Side-chain swaps in a minibinder against a GNAT family acetyltransferase

The target was an acetyltransferase (GNAT) family protein from Barrientosiimonas.

Target sequence: MLTTPRLRLLPTMTGRPGVGRWLAHDDRGPVATWALAWPSRIDQGRAGVEAQLTCEVEGRCRLEGLASEGAEAVLAYAFATRRLLRVFAETPADDDAARGLAERLGMRYVRAFHLCRPVEDDADPCTVEYAMTYAEWHLGARPPAAQTG

Starting binder sequence: MKIYTEKELEKAIEEFFKRYFKKRGLDYELKFIDNGGEPEFELKVSEKGKIKYFLEYPLYNIELHLELRNISLEELLELQVAYI

Backbone model:
Amino acid sequence: MLTTPRLRLLPTMTGRPGVGRWLAHDDRGPVATWALAWPSRIDQGRAGVEAQLTCEVEGRCRLEGLASEGAEAVLAYAFATRRLLRVFAETPADDDAARGLAERLGMRYVRAFHLCRPVEDDADPCTVEYAMTYAEWHLGARPPAAQTG
Amino acid sequence: MKIYTEKELEKAIEEFFKRYFKKRGLDYELKFIDNGGEPEFELKVSEKGKIKYFLEYPLYNIELHLELRNISLEELLELQVAYI
Repeated sequence: MLTTPRLRLLPTMTGRPGVGRWLAHDDRGPVATWALAWPSRIDQGRAGVEAQLTCEVEGRCRLEGLASEGAEAVLAYAFATRRLLRVFAETPADDDAARGLAERLGMRYVRAFHLCRPVEDDADPCTVEYAMTYAEWHLGARPPAAQTG
Repeated sequence: MKIYTEKELEKAIEEFFKRYFKKRGLDYELKFIDNGGEPEFELKVSEKGKIKYFLEYPLYNIELHLELRNISLEELLELQVAYI
């Protein structure tokens, strides 16, 4: 179990190979699910060394900064406990909320990519990748409540 | 692990994509952009006048990715365009 000032992140079952999946609760109930999964595509990275961070947000998690609080705890687990070297996230280029969260977490832009645009043009936005390395996480201030080691 | 200067890296990227797309009969446009001191490359690939693929990739990531994945530059670049 991971903990933050407002959240308890309970391990849950995952269908994807990876580090883990957590259902996050505050004092009012479930707010989000985070996961760290091994890369599933040949272009993403090296399993065992790099993991994909995903988040599925319940309706109210976007309030009060809970998304960043939970993500910081999962990042701290990835780097401090599991000793990963890179965590990455993929989001549609037009998802400003997801991109803003990645930037607030201190993740850096890695690439934008997209196969040929559909006939309808821009119906499918580019994918952007953000990532954080162990070195970048270690140099940045770690949230004290999220540290486990 | 091979370390590249920026000039060596740009030359190697240019030579790789020239060979890669010539072999496949695809047109491409490759640009090296100095984004405020953060150099990157931009790749657009087309077939019969239609854009098929877009990639924007900061150069600073490359050395890190080669080390983390224990692969060559050519392998890294090939993986980025494997969708085409």

All structures and effects reported here were computed rather than measured, and real binding may differ.

As for Leu55Trp, the binder ended up with far worse predicted binding than the starting design, which remained the baseline. Leu55, in the binder's third strand, had packed against target Arg111. With tryptophan the binder could not be placed reliably, so the idea that the large ring did not fit was only an inference.

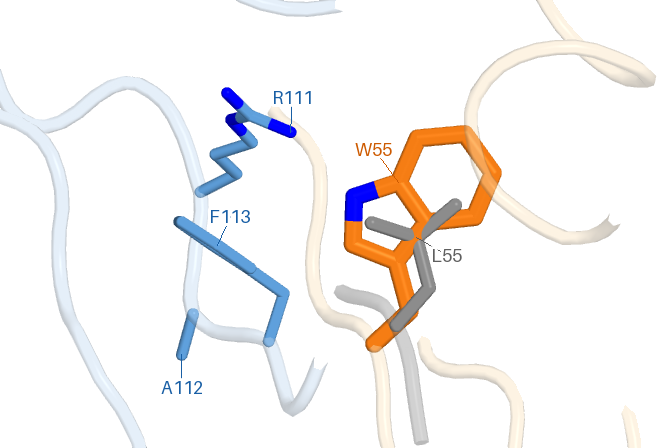
Leu55Trp, with the old side chain in gray, the new one in orange and target Arg111, Ala112 and Phe113 in blue. Throughout, dashed lines are the polar contacts of just the one model drawn; the text goes by what most predictions agree on, which may be fewer bonds.

With Glu56Thr, the binder was predicted to hold the target more loosely, and the swap was dropped. Both residues at this third-strand position hydrogen-bonded to target Tyr109 and paired backbones with Ala112. Threonine even added a bond to the Ala112 backbone, so the contacts did not explain the loss.

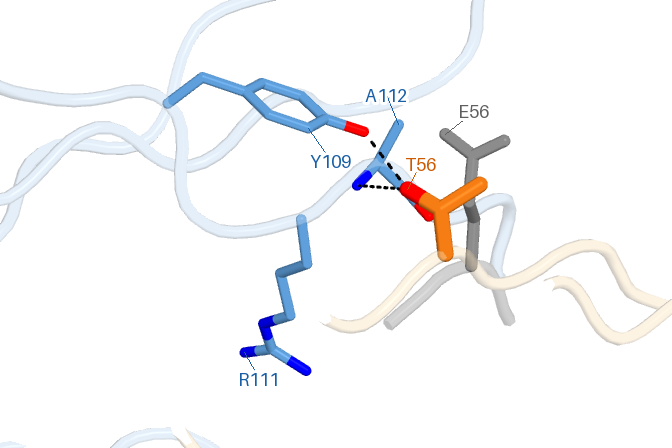
Glu56Thr beside target Tyr109, Arg111 and Ala112.

Leu64Tyr, compared with the baseline, produced equivalent predicted binding and was not kept. In the second helix, tyrosine preserved leucine's packing on target Thr133 and added a hydrogen bond to it. Gains elsewhere, including a bond from binder Asn61 to target Arg108, may have been offset by losses, including the backbone bond from binder Leu68 to target Arg46.

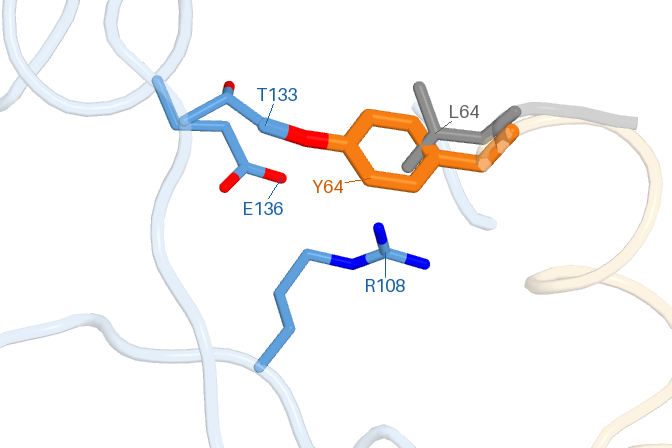
Leu64Tyr, with the old binder laid onto the new pose, near target Arg108, Thr133 and Glu136.

As for Lys52Ile, predicted binding ended up better, and this variant became the baseline. The third-strand lysine had only grazed target Leu115 and Cys116, and isoleucine only grazed Cys116, so contacts offered little explanation. A beta-branched residue may have steadied the strand, or removing a positive charge may have helped near an arginine-rich surface.

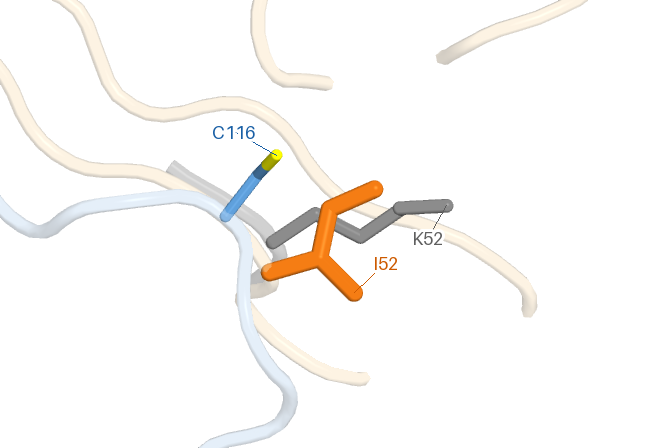
Lys52Ile beside target Cys116.

With Leu68Tyr, the binder was expected to bind more loosely, and leucine stayed. This second-helix residue had packed on target Glu50, Leu85 and Arg86 while its backbone bonded to Arg46. Tyrosine gained a hydrogen bond to Glu50 but gave up Leu85 and Arg46, and binder Arg69 lost packing too. The larger, more polar ring apparently suited this patch less well.

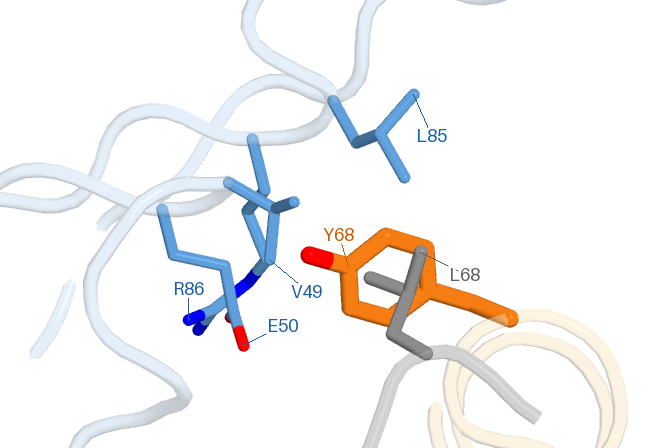
Leu68Tyr among target Val49, Glu50, Leu85 and Arg86.

Gln80Asn, set against the baseline, produced looser predicted binding and was discarded. Both amides hydrogen-bonded from the third helix to target Arg111, leaving no change in contacts to account for the result. Asparagine is one methylene shorter and may have made the bond with poorer geometry.

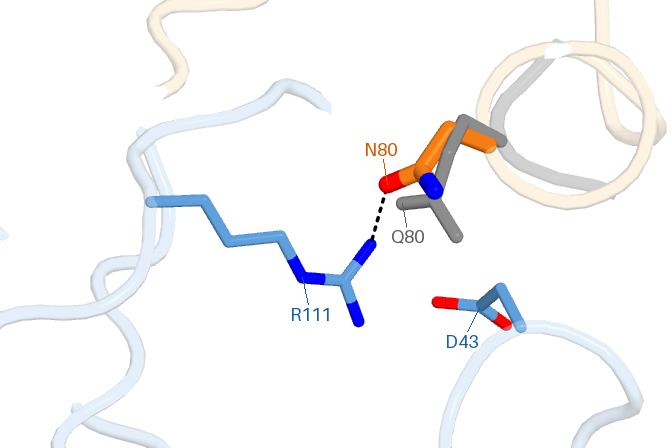
Gln80Asn near target Asp43 and Arg111.

As for Ile51Lys, the binder ended up with better computed binding, and the swap joined Lys52Ile in the baseline. Isoleucine at this third-strand position had made no consistent contact with the target, whereas lysine packed against target Val119. Its long, flexible hydrocarbon stem may have supplied reach that isoleucine lacked.

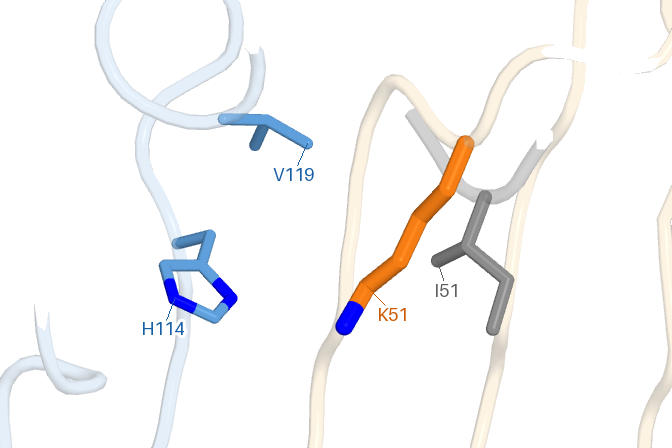
Ile51Lys near target His114 and Val119.

With Arg69Tyr, the binder was predicted to bind far more loosely, and the baseline stood. From the second helix, arginine had formed a salt bridge with target Glu50, bonded to the Gln44 backbone and packed on Gly45, despite the like charge of nearby Arg86. Tyrosine hydrogen-bonded to Glu50 and Arg86, but this probably could not replace the charge pair and loop contacts. Binder Leu68 also lost its hold on target Arg46 and Glu50.

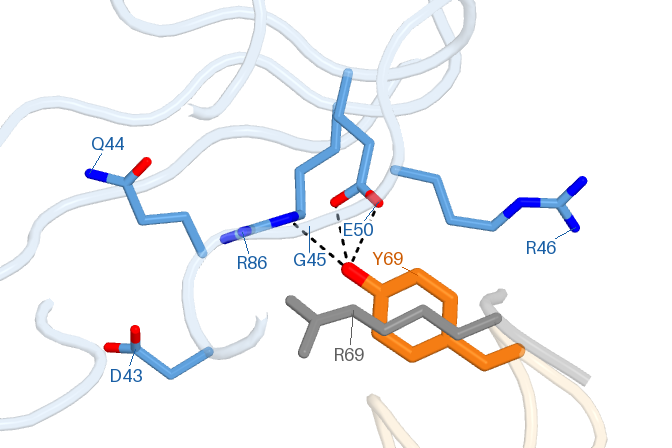
Arg69Tyr with target Gln44, Gly45, Arg46, Glu50 and Arg86.

Tyr83Phe produced predicted binding equivalent to the baseline's and was not adopted. Either ring, in the loop at the binder's end, rested against target Asp43 and Leu115, suggesting that the hydroxyl added little in this background.

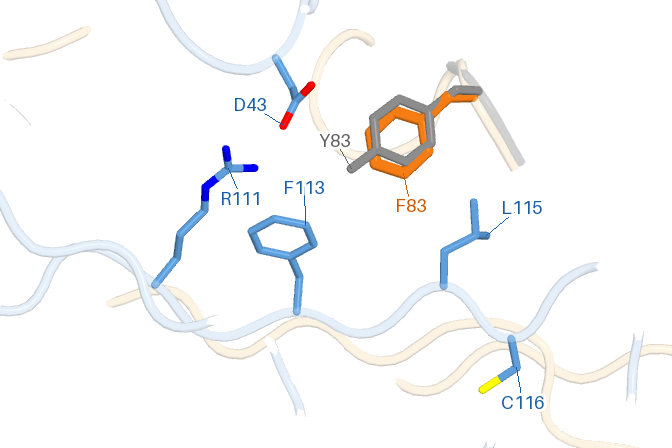
Tyr83Phe near target Asp43, Phe113 and Leu115.

As for Phe54Ile, modelled binding ended up worse, so phenylalanine was retained. This third-strand position kept its backbone pairing with target His114, but side-chain packing shifted from Cys126 to His114. Losing the ring's reach to Cys126 plausibly outweighed a new salt bridge between binder Glu47 and target Arg117.

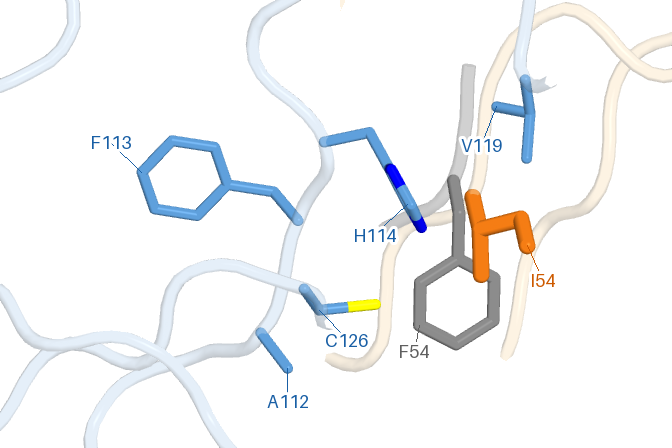
Phe54Ile near target His114, Val119 and Cys126.

With Tyr57Trp, the binder was expected to hold the target more loosely, and the variant was set aside. Tryptophan kept this third-strand position's packing on target Arg111 and added a hydrogen bond to the Val110 backbone. The contacts did not explain the decline, although the bulkier ring may have fitted less comfortably.

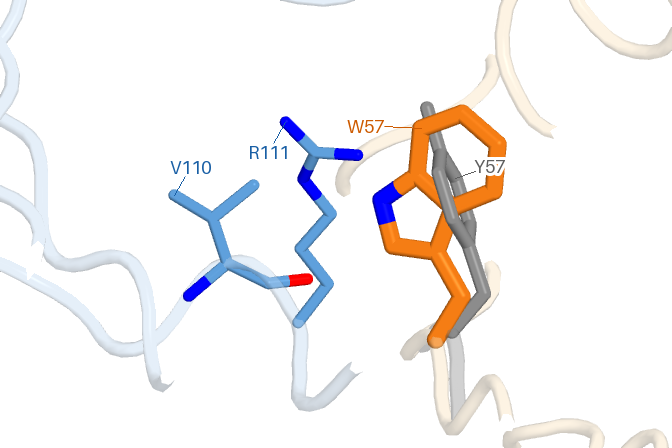
Tyr57Trp beside target Val110 and Arg111.

Pro58Met, compared with the baseline, produced tighter predicted binding and was carried forward. Methionine kept the packing on target Tyr109 and Val110 and added a backbone-to-backbone hydrogen bond with Val110. Proline has no amide hydrogen to donate, so its replacement probably extended the third strand's pairing with the target. Elsewhere, binder Glu47 and Ile52 engaged target Arg117, while binder Leu55 lost its packing on Arg111 and binder Asn61 its bond to Val110.

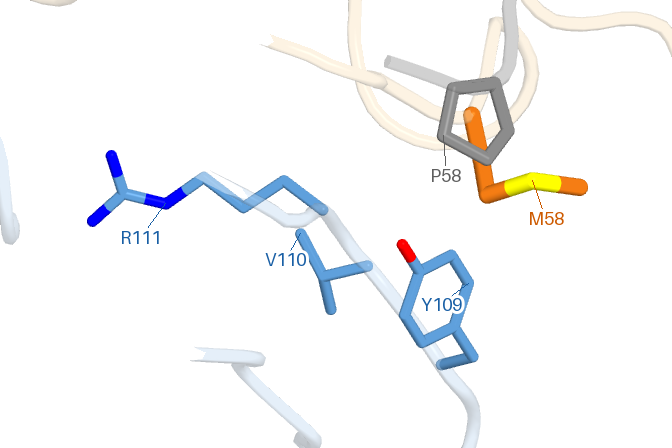
Pro58Met beside target Tyr109, Val110 and Arg111.

As for Leu68Tyr, now tried with Met58 present, predicted binding again ended up worse, and leucine was kept. This time tyrosine preserved the contacts with target Arg46, Leu85 and Arg86 but lost the packing on Glu50. Different contacts were lost in the two backgrounds, suggesting a generally poorer fit rather than one decisive interaction.

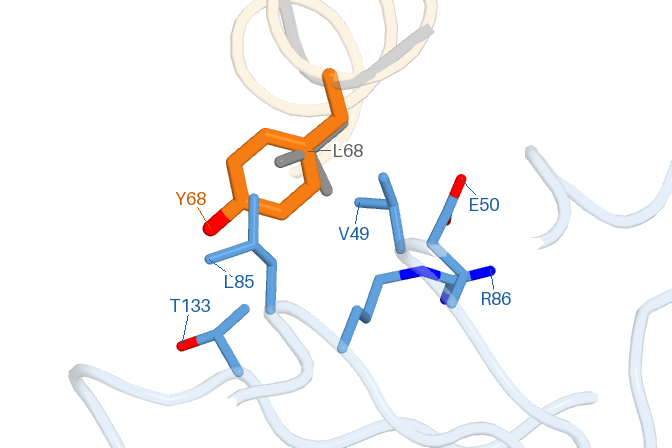
Leu68Tyr with target Glu50, Leu85, Arg86 and Thr133.

With Tyr53Phe, the binder was predicted to bind much like the baseline, which was left unchanged. Both rings packed from the third strand onto target His114, so the hydroxyl appeared dispensable.

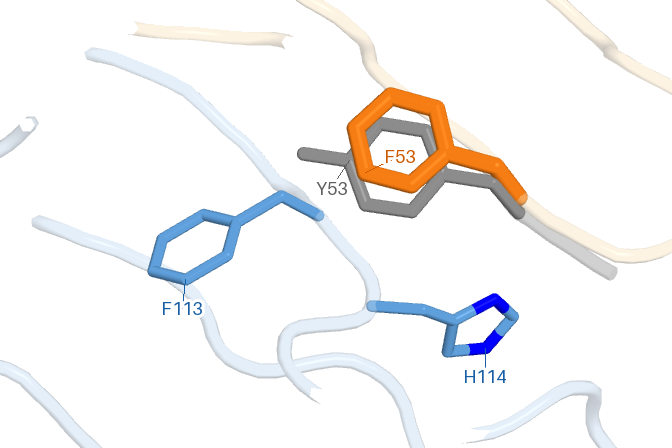
Tyr53Phe beside target Phe113 and His114.

Tyr57Asp, relative to the baseline, produced far looser predicted binding and was rejected. Aspartate still touched target Arg111 but formed no salt bridge with it. Binder Met58 and Tyr60 lost contacts with target Tyr109, and binder Ile52 with Arg117. A short, charged residue that favors strands poorly may have unsettled the whole paired segment.

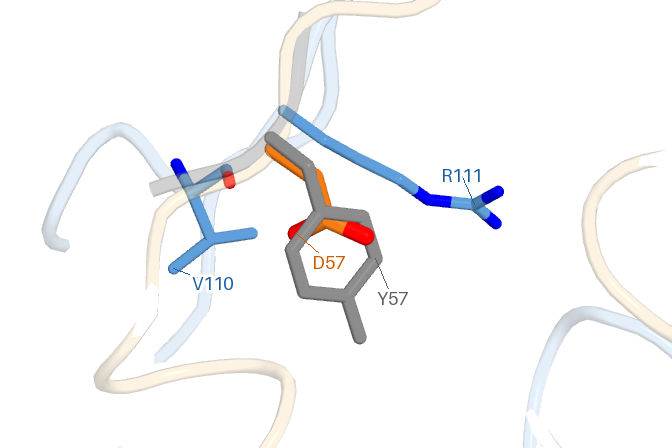
Tyr57Asp beside target Val110 and Arg111.

As for His65Asn, computed binding ended up about as good as before, and the swap was not taken. Histidine in the second helix had only brushed target Arg86 and Val110, and asparagine brushed Arg86 alone. The position seemed peripheral, and added packing by binder Leu64 and Leu68 brought no evident benefit.

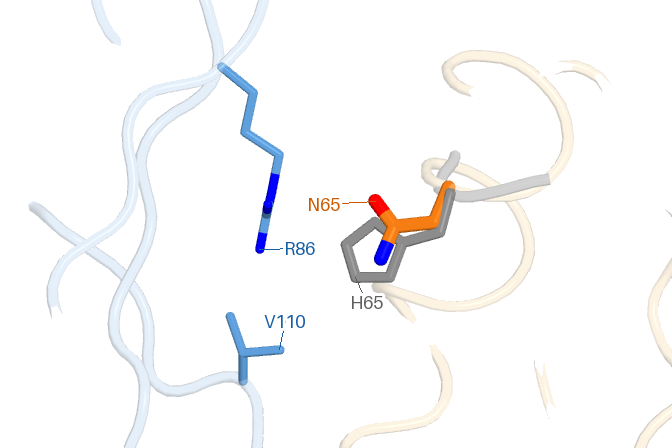
His65Asn near target Arg86 and Val110.

The best design combined Ile51Lys, Lys52Ile and Pro58Met. Its interface was modelled with confidence, and its predicted binding was far better than that of the starting design.

Final binder sequence: MKIYTEKELEKAIEEFFKRYFKKRGLDYELKFIDNGGEPEFELKVSEKGKKIYFLEYMLYNIELHLELRNISLEELLELQVAYI

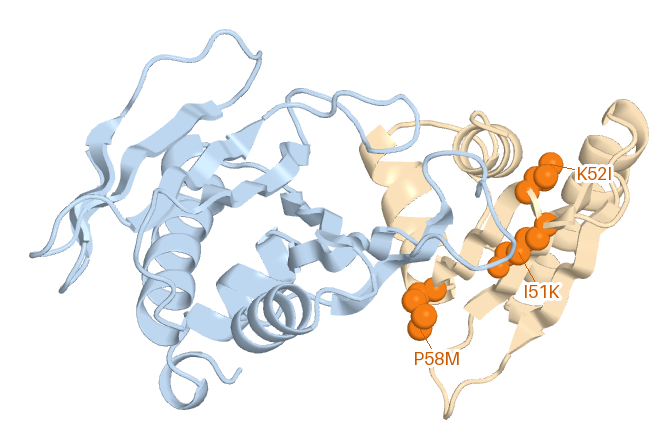
The final complex, with the target in pale blue, the binder in pale orange and the side chains that differ from the start as orange spheres.

Overall, the predictions favored a binder strand paired with the backbone of target Val110, Ala112 and His114 through positions 58, 56 and 54. Along that strand they preferred methionine to proline at 58, glutamate to threonine at 56, phenylalanine to isoleucine at 54, and tyrosine at 57 against target Arg111. Lysine at 51 and isoleucine at 52 each helped, despite sparse contacts. On the helices, they favored leucine at 68 against target Glu50, Leu85 and Arg86, arginine at 69 to pair with Glu50, and the longer amide, glutamine, at 80 to meet Arg111.

The swaps most strongly disfavored were tryptophan at binder position 55, aspartate at 57 and tyrosine at 69. Added bulk at 57 or 68 also lowered predicted binding, even when it brought a new hydrogen bond. The hydroxyls at 53 and 83 appeared optional, and positions 64 and 65 each tolerated the one alternative tried.